Nanobody design against a Cucurbitaceae pectinesterase inhibitor domain-containing protein

Target sequence: MNLLNSTLLISLLFALFSPAKPDAAYIQNLCGKTEQPKICSDCLNSGQGSQSAIGRGLALIAVECAERNTKLMAQRVGNLVRSTPESTLKTLLNECWMSTGYAAGNFPGIARSVAAGDYGGGKSVLEITIRNVNMCMDNFKKNPSILVPSEVLAGTVAVTQDCRIVTQILNNI

Starting nanobody, numbered sequentially along the chain: EVQLVESGGGVVQPGGSLRLSCVASRIKFRINIMAWYRQTPGNQRDWLATIDTGGLTTYADSVKGRFTVSRDNAKNTVYLQMNSLRPEDTALYYCRDNEYDYWGQGTLVTVSS

Every structure and statement about binding here comes from prediction, not measurement.

The first variant carries T50Y in CDR2, where Thr50 hydrogen-bonds to target Ser124 and lies against Ile128. Predicted affinity falls. The model cannot place this variant reliably, so its contacts are unknown; tyrosine may be too bulky here.

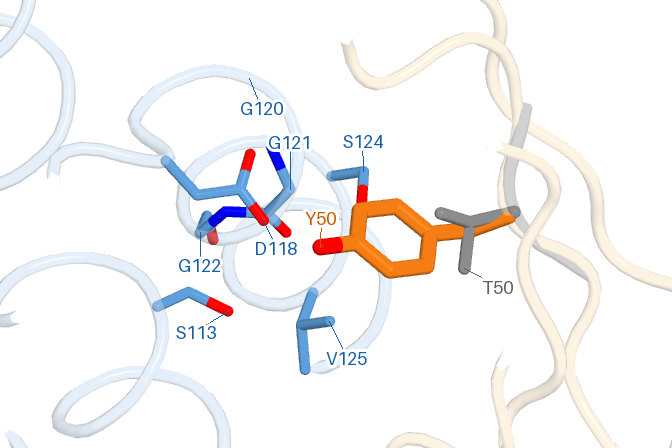
T50Y overlaid on the earlier pose near target Gly121, Ser124 and Val125, with the old side chain gray, the new one orange and target residues blue. Only one of the repeated predictions is pictured each time, with dashes for its possible hydrogen bonds; the text counts only contacts that most of the models share.

N98F replaces a CDR3 asparagine whose only contact is a backbone hydrogen bond to target Arg112. Predicted affinity rises sharply, and this variant becomes the incumbent, the design to beat. Phe98 keeps the bond and settles against target Gly109, Ile110, Ser113, Gly121 and Val125. The glycines probably leave a hollow between helices that a flat, nonpolar ring can fill.

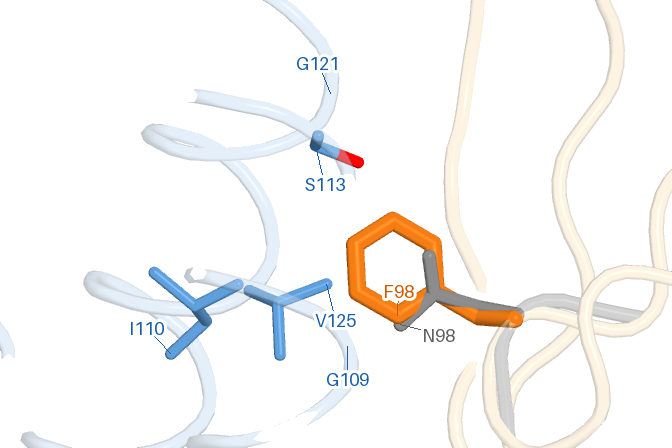
N98F with target Gly109, Ile110, Ser113, Gly121 and Val125.

L56Q and R96A come together. Leu56 in CDR2 rests on target Arg131, while Arg96 in CDR3 hydrogen-bonds to target Ser113 and forms a salt bridge with Asp118. The calculation strongly disfavors the pair. Gln56 still reaches Arg131, but Ala96 has no lasting contact. The lost polar bonds are a plausible cause, though neither mutation is tested alone.

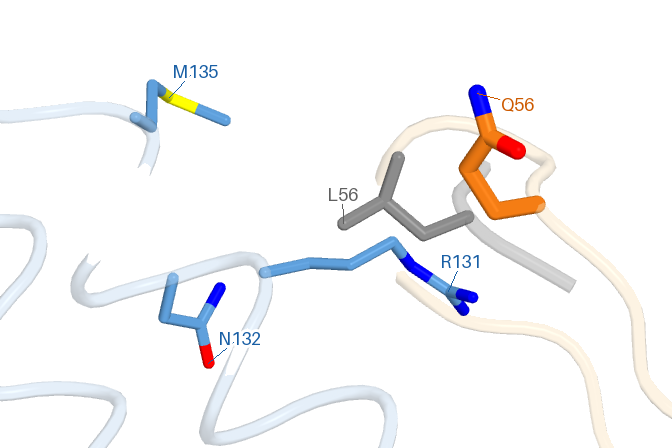
L56Q with target Arg131, Asn132 and Met135.

F98I substitutes a branched side chain for the ring lying between target Gly109 and Gly121. The variant is a much poorer predicted binder. Ile98 retains Gly109, Val125 and the backbone bond to Arg112 but loses Ile110, Ser113 and Gly121, suggesting that hydrophobicity alone is not enough.

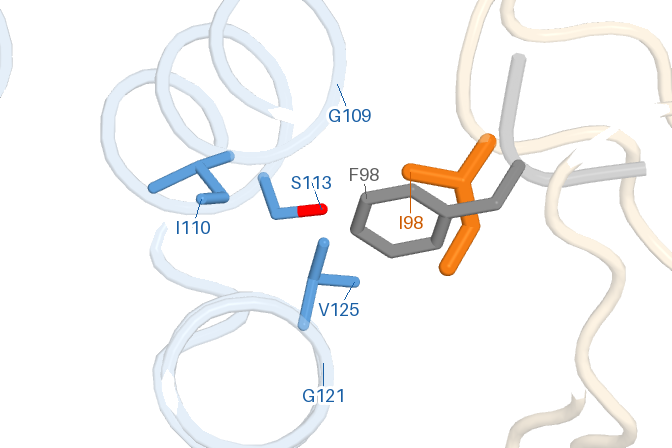
F98I with target Gly109, Ile110, Ser113, Gly121 and Val125.

F98Y adds a hydroxyl to the same ring, whose neighbors include target Ile110 and Ser113. Predicted affinity falls. Tyr98 hydrogen-bonds to Ser113 and the Gly121 backbone, but of the former packing partners it keeps only Gly109 and Val125. The new bonds apparently do not repay the lost packing and the cost of burying a polar group.

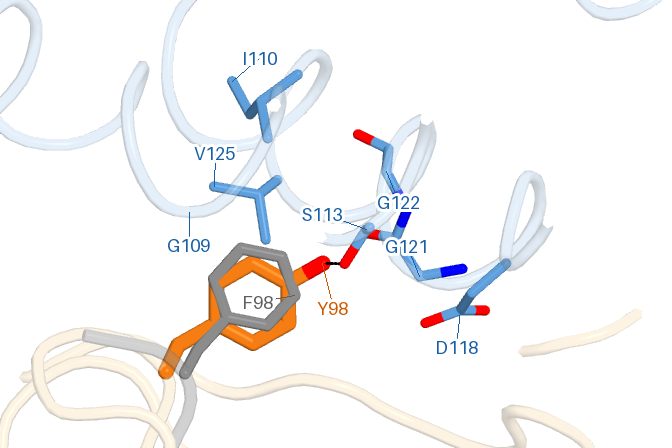
F98Y with target residues including Ser113, Gly121 and Val125.

F98L puts leucine in place of the ring that spans target Ile110 and Val125. This variant is heavily disfavored by the calculation. No dependable binding arrangement emerges, so a poor fit to the hollow is only a guess.

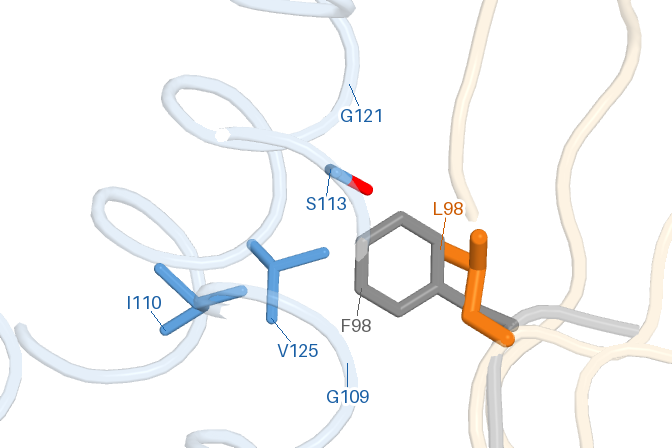
F98L with target Gly109, Ile110, Ser113, Gly121 and Val125.

T53M changes a CDR2 threonine that has no regular contact with the target. The result is a better predicted binder and the new incumbent. Met53 only grazes target Tyr102, and binder Phe98 loses its backbone bond to Arg112, so the contacts do not explain the gain.

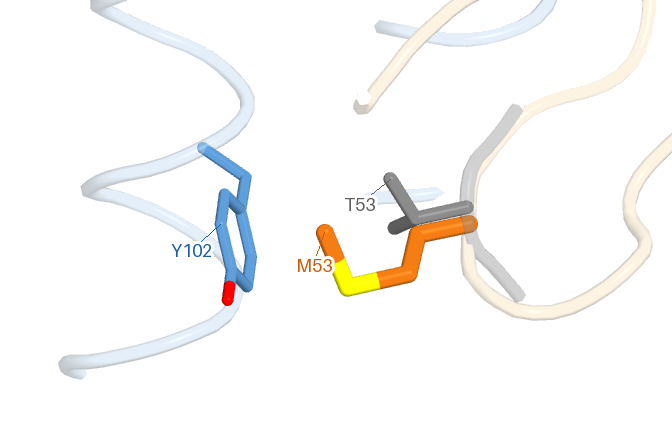
T53M with target Tyr102.

F98L is tried again, now with Met53 present and Phe98 still seated among target Gly109, Ile110, Ser113, Gly121 and Val125. Predicted affinity drops steeply. Leu98 makes only a backbone bond to Arg112, which suggests that leucine cannot reproduce the ring's broad contact.

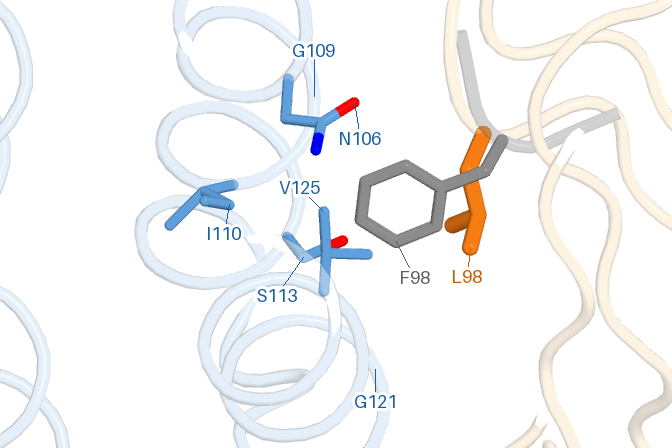
F98L with target residues including Asn106, Gly109 and Val125.

F98I is also repeated on this incumbent, removing the ring from the same hollow. The calculation disfavors it. Ile98 again reaches only target Gly109 and Val125, and a new contact between binder Ile33 and target Asn106 seems too little to compensate.

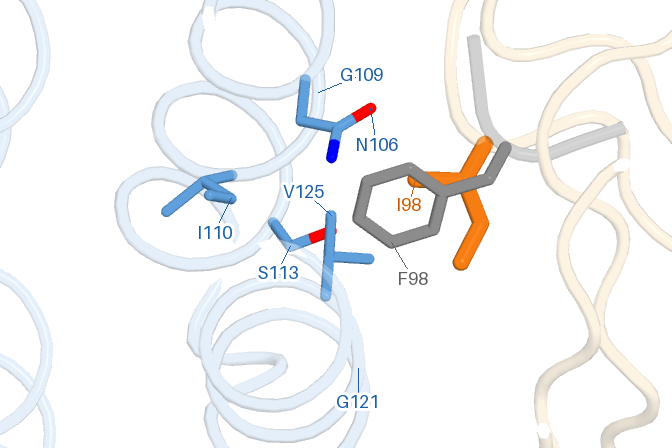
F98I with target residues including Asn106, Gly109 and Val125.

L56G removes the side chain that rests on target Arg131. The variant is a poorer predicted binder. Gly56 scarcely meets Arg131, and binder Thr57 loses its backbone bond to that residue, although binder Asp52 gains a salt bridge to it. Lost side-chain contact or a more flexible loop could be responsible.

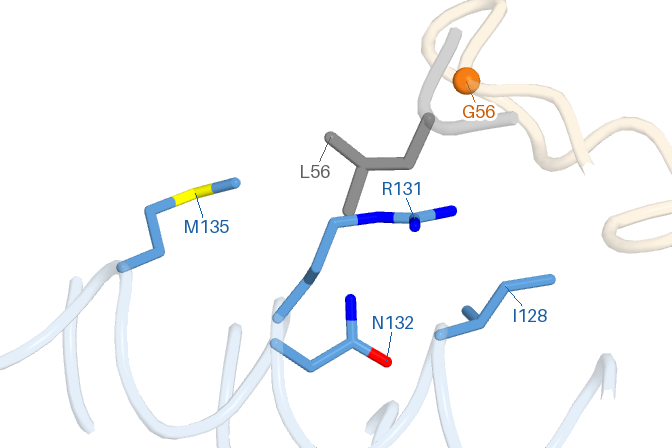
L56G with target Ile128, Arg131, Asn132 and Met135.

T57S trims a methyl group from the CDR2 residue whose backbone hydrogen-bonds to target Arg131. Predicted affinity is essentially unchanged, and the incumbent stays. Ser57 makes the same bond, as expected for a contact that uses the main chain.

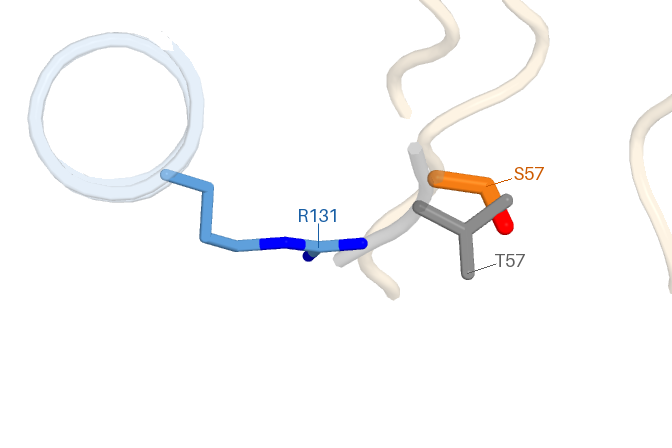
T57S with target Arg131.

The next variant combines G54F in CDR2 with E99R in CDR3. Gly54 has no consistent target contact, and Glu99 makes a backbone bond to target Arg112. The calculation favors the pair, and both mutations join the incumbent. Phe54 covers target Ser99, Tyr102, Asn132 and Met135, while Arg99 keeps the backbone bond and lies against Gly105. Binder Asn32 and Asp52 also meet Tyr102. Burying this partly hydrophobic patch may help, but the two mutations' contributions cannot be separated.

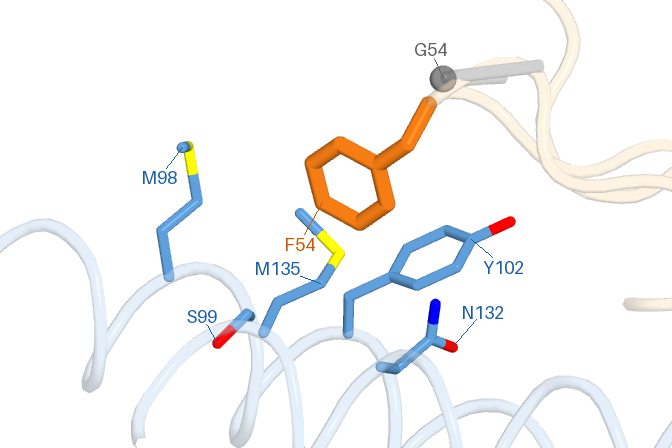
G54F with target Met98, Ser99, Tyr102, Asn132 and Met135.

L56S swaps the leucine against target Arg131 for a small polar residue. The variant is a comparable predicted binder and is not kept. Ser56 hydrogen-bonds to Arg131, which may make up for the packing it gives away.

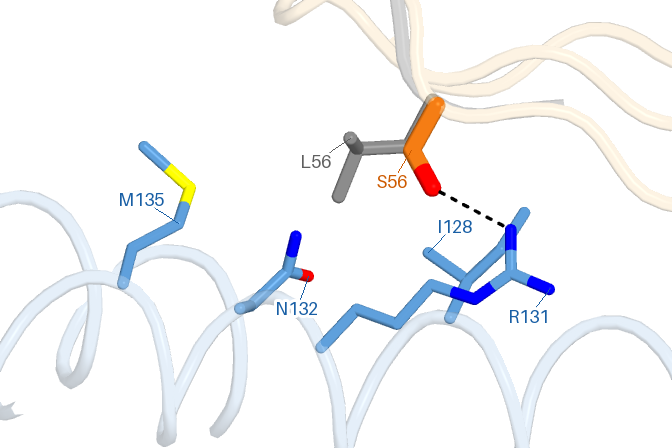
L56S with target Ile128, Arg131, Asn132 and Met135.

I33F enlarges a CDR1 residue that sits against target Val125 and Ile128. Predicted affinity falls a long way. Phe33 keeps both partners and adds Tyr102 and Asn106, while binder Phe54 loses target Ser99. The contacts offer no clear explanation, though the ring may crowd a site that isoleucine already fills.

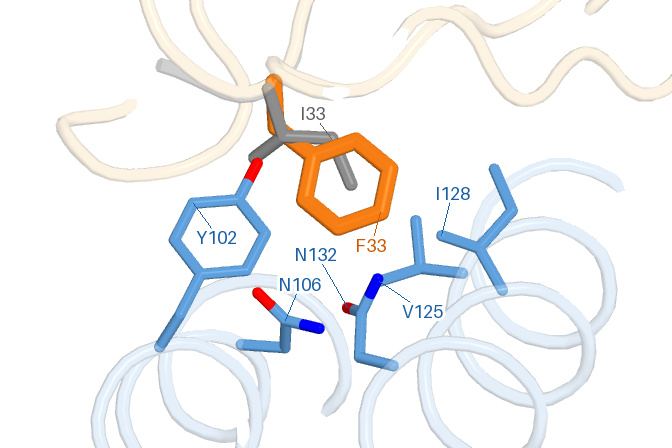
I33F with target Tyr102, Asn106, Val125, Ile128 and Asn132.

L56F brings an aromatic ring to the position where leucine meets target Arg131. The calculation shows no real preference, so Leu56 remains. Phe56 also lies against Arg131, and binder Arg99 gains bonds to target Asn106 and the Tyr102 backbone. Position 56 seems able to engage Arg131 with quite different side chains.

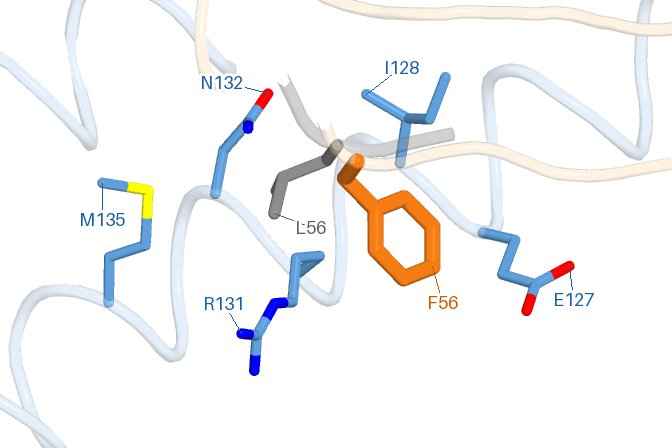
L56F with target residues including Ile128, Arg131 and Met135.

R30G and N32L both alter CDR1, where Arg30 makes no sustained target contact and Asn32 leans on target Tyr102. Predicted affinity holds about level, and neither mutation is carried forward. Gly30 also stays clear of the target, and Leu32 only brushes Tyr102. Binder Ile31 gains a backbone bond to Tyr102, while Ile33 trades target Ile128 for Asn106, so gains and losses may cancel.

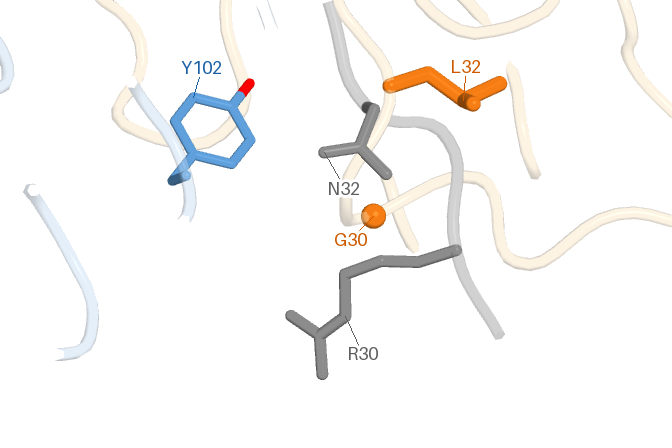
R30G and N32L with target Tyr102.

The best design carries N98F, T53M, G54F and E99R. It is a far better predicted binder than the starting nanobody, and its interface is modelled with confidence.

Final sequence: EVQLVESGGGVVQPGGSLRLSCVASRIKFRINIMAWYRQTPGNQRDWLATIDMFGLTTYADSVKGRFTVSRDNAKNTVYLQMNSLRPEDTALYYCRDFRYDYWGQGTLVTVSS

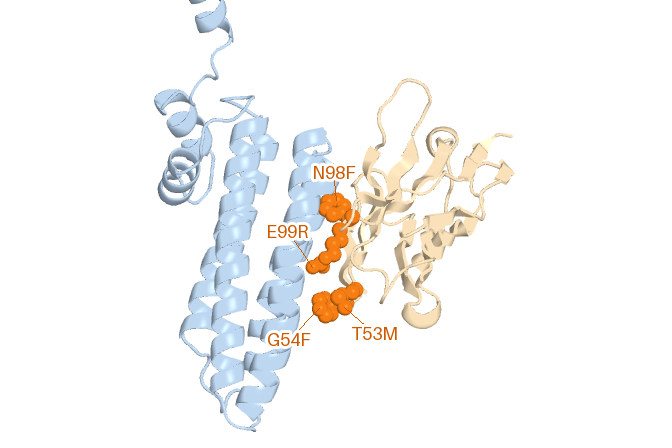
The final complex, with the target pale blue, the binder pale orange and the side chains that differ from the start as orange spheres.

Above all, the predictions favor phenylalanine at binder position 98, in the hollow lined by target Gly109, Ile110, Ser113, Gly121 and Val125. Asparagine, isoleucine, leucine and tyrosine all give lower predicted affinity there. They also favor Met53 and, as a pair, Phe54 with Arg99. In the final model, Met53 and Phe54 both lie against target Tyr102, with Phe54 extending to Met135.

Around these, the favored design keeps compact side chains at Ile33, against target Val125 and Ile128, and Thr50, bonded to target Ser124. The aromatic replacements tried at those positions are disfavored. Binder Tyr37 and Arg96 engage target Asp118, and Trp47 covers target Gly120, Gly121 and Ser124. Arg96 looks worth keeping, although its removal is tested only alongside another mutation, and Tyr37 and Trp47 are never varied. Beside target Arg131 the calculation is more permissive: position 57 accepts threonine or serine, and position 56 accepts leucine, serine or phenylalanine, with glycine best avoided.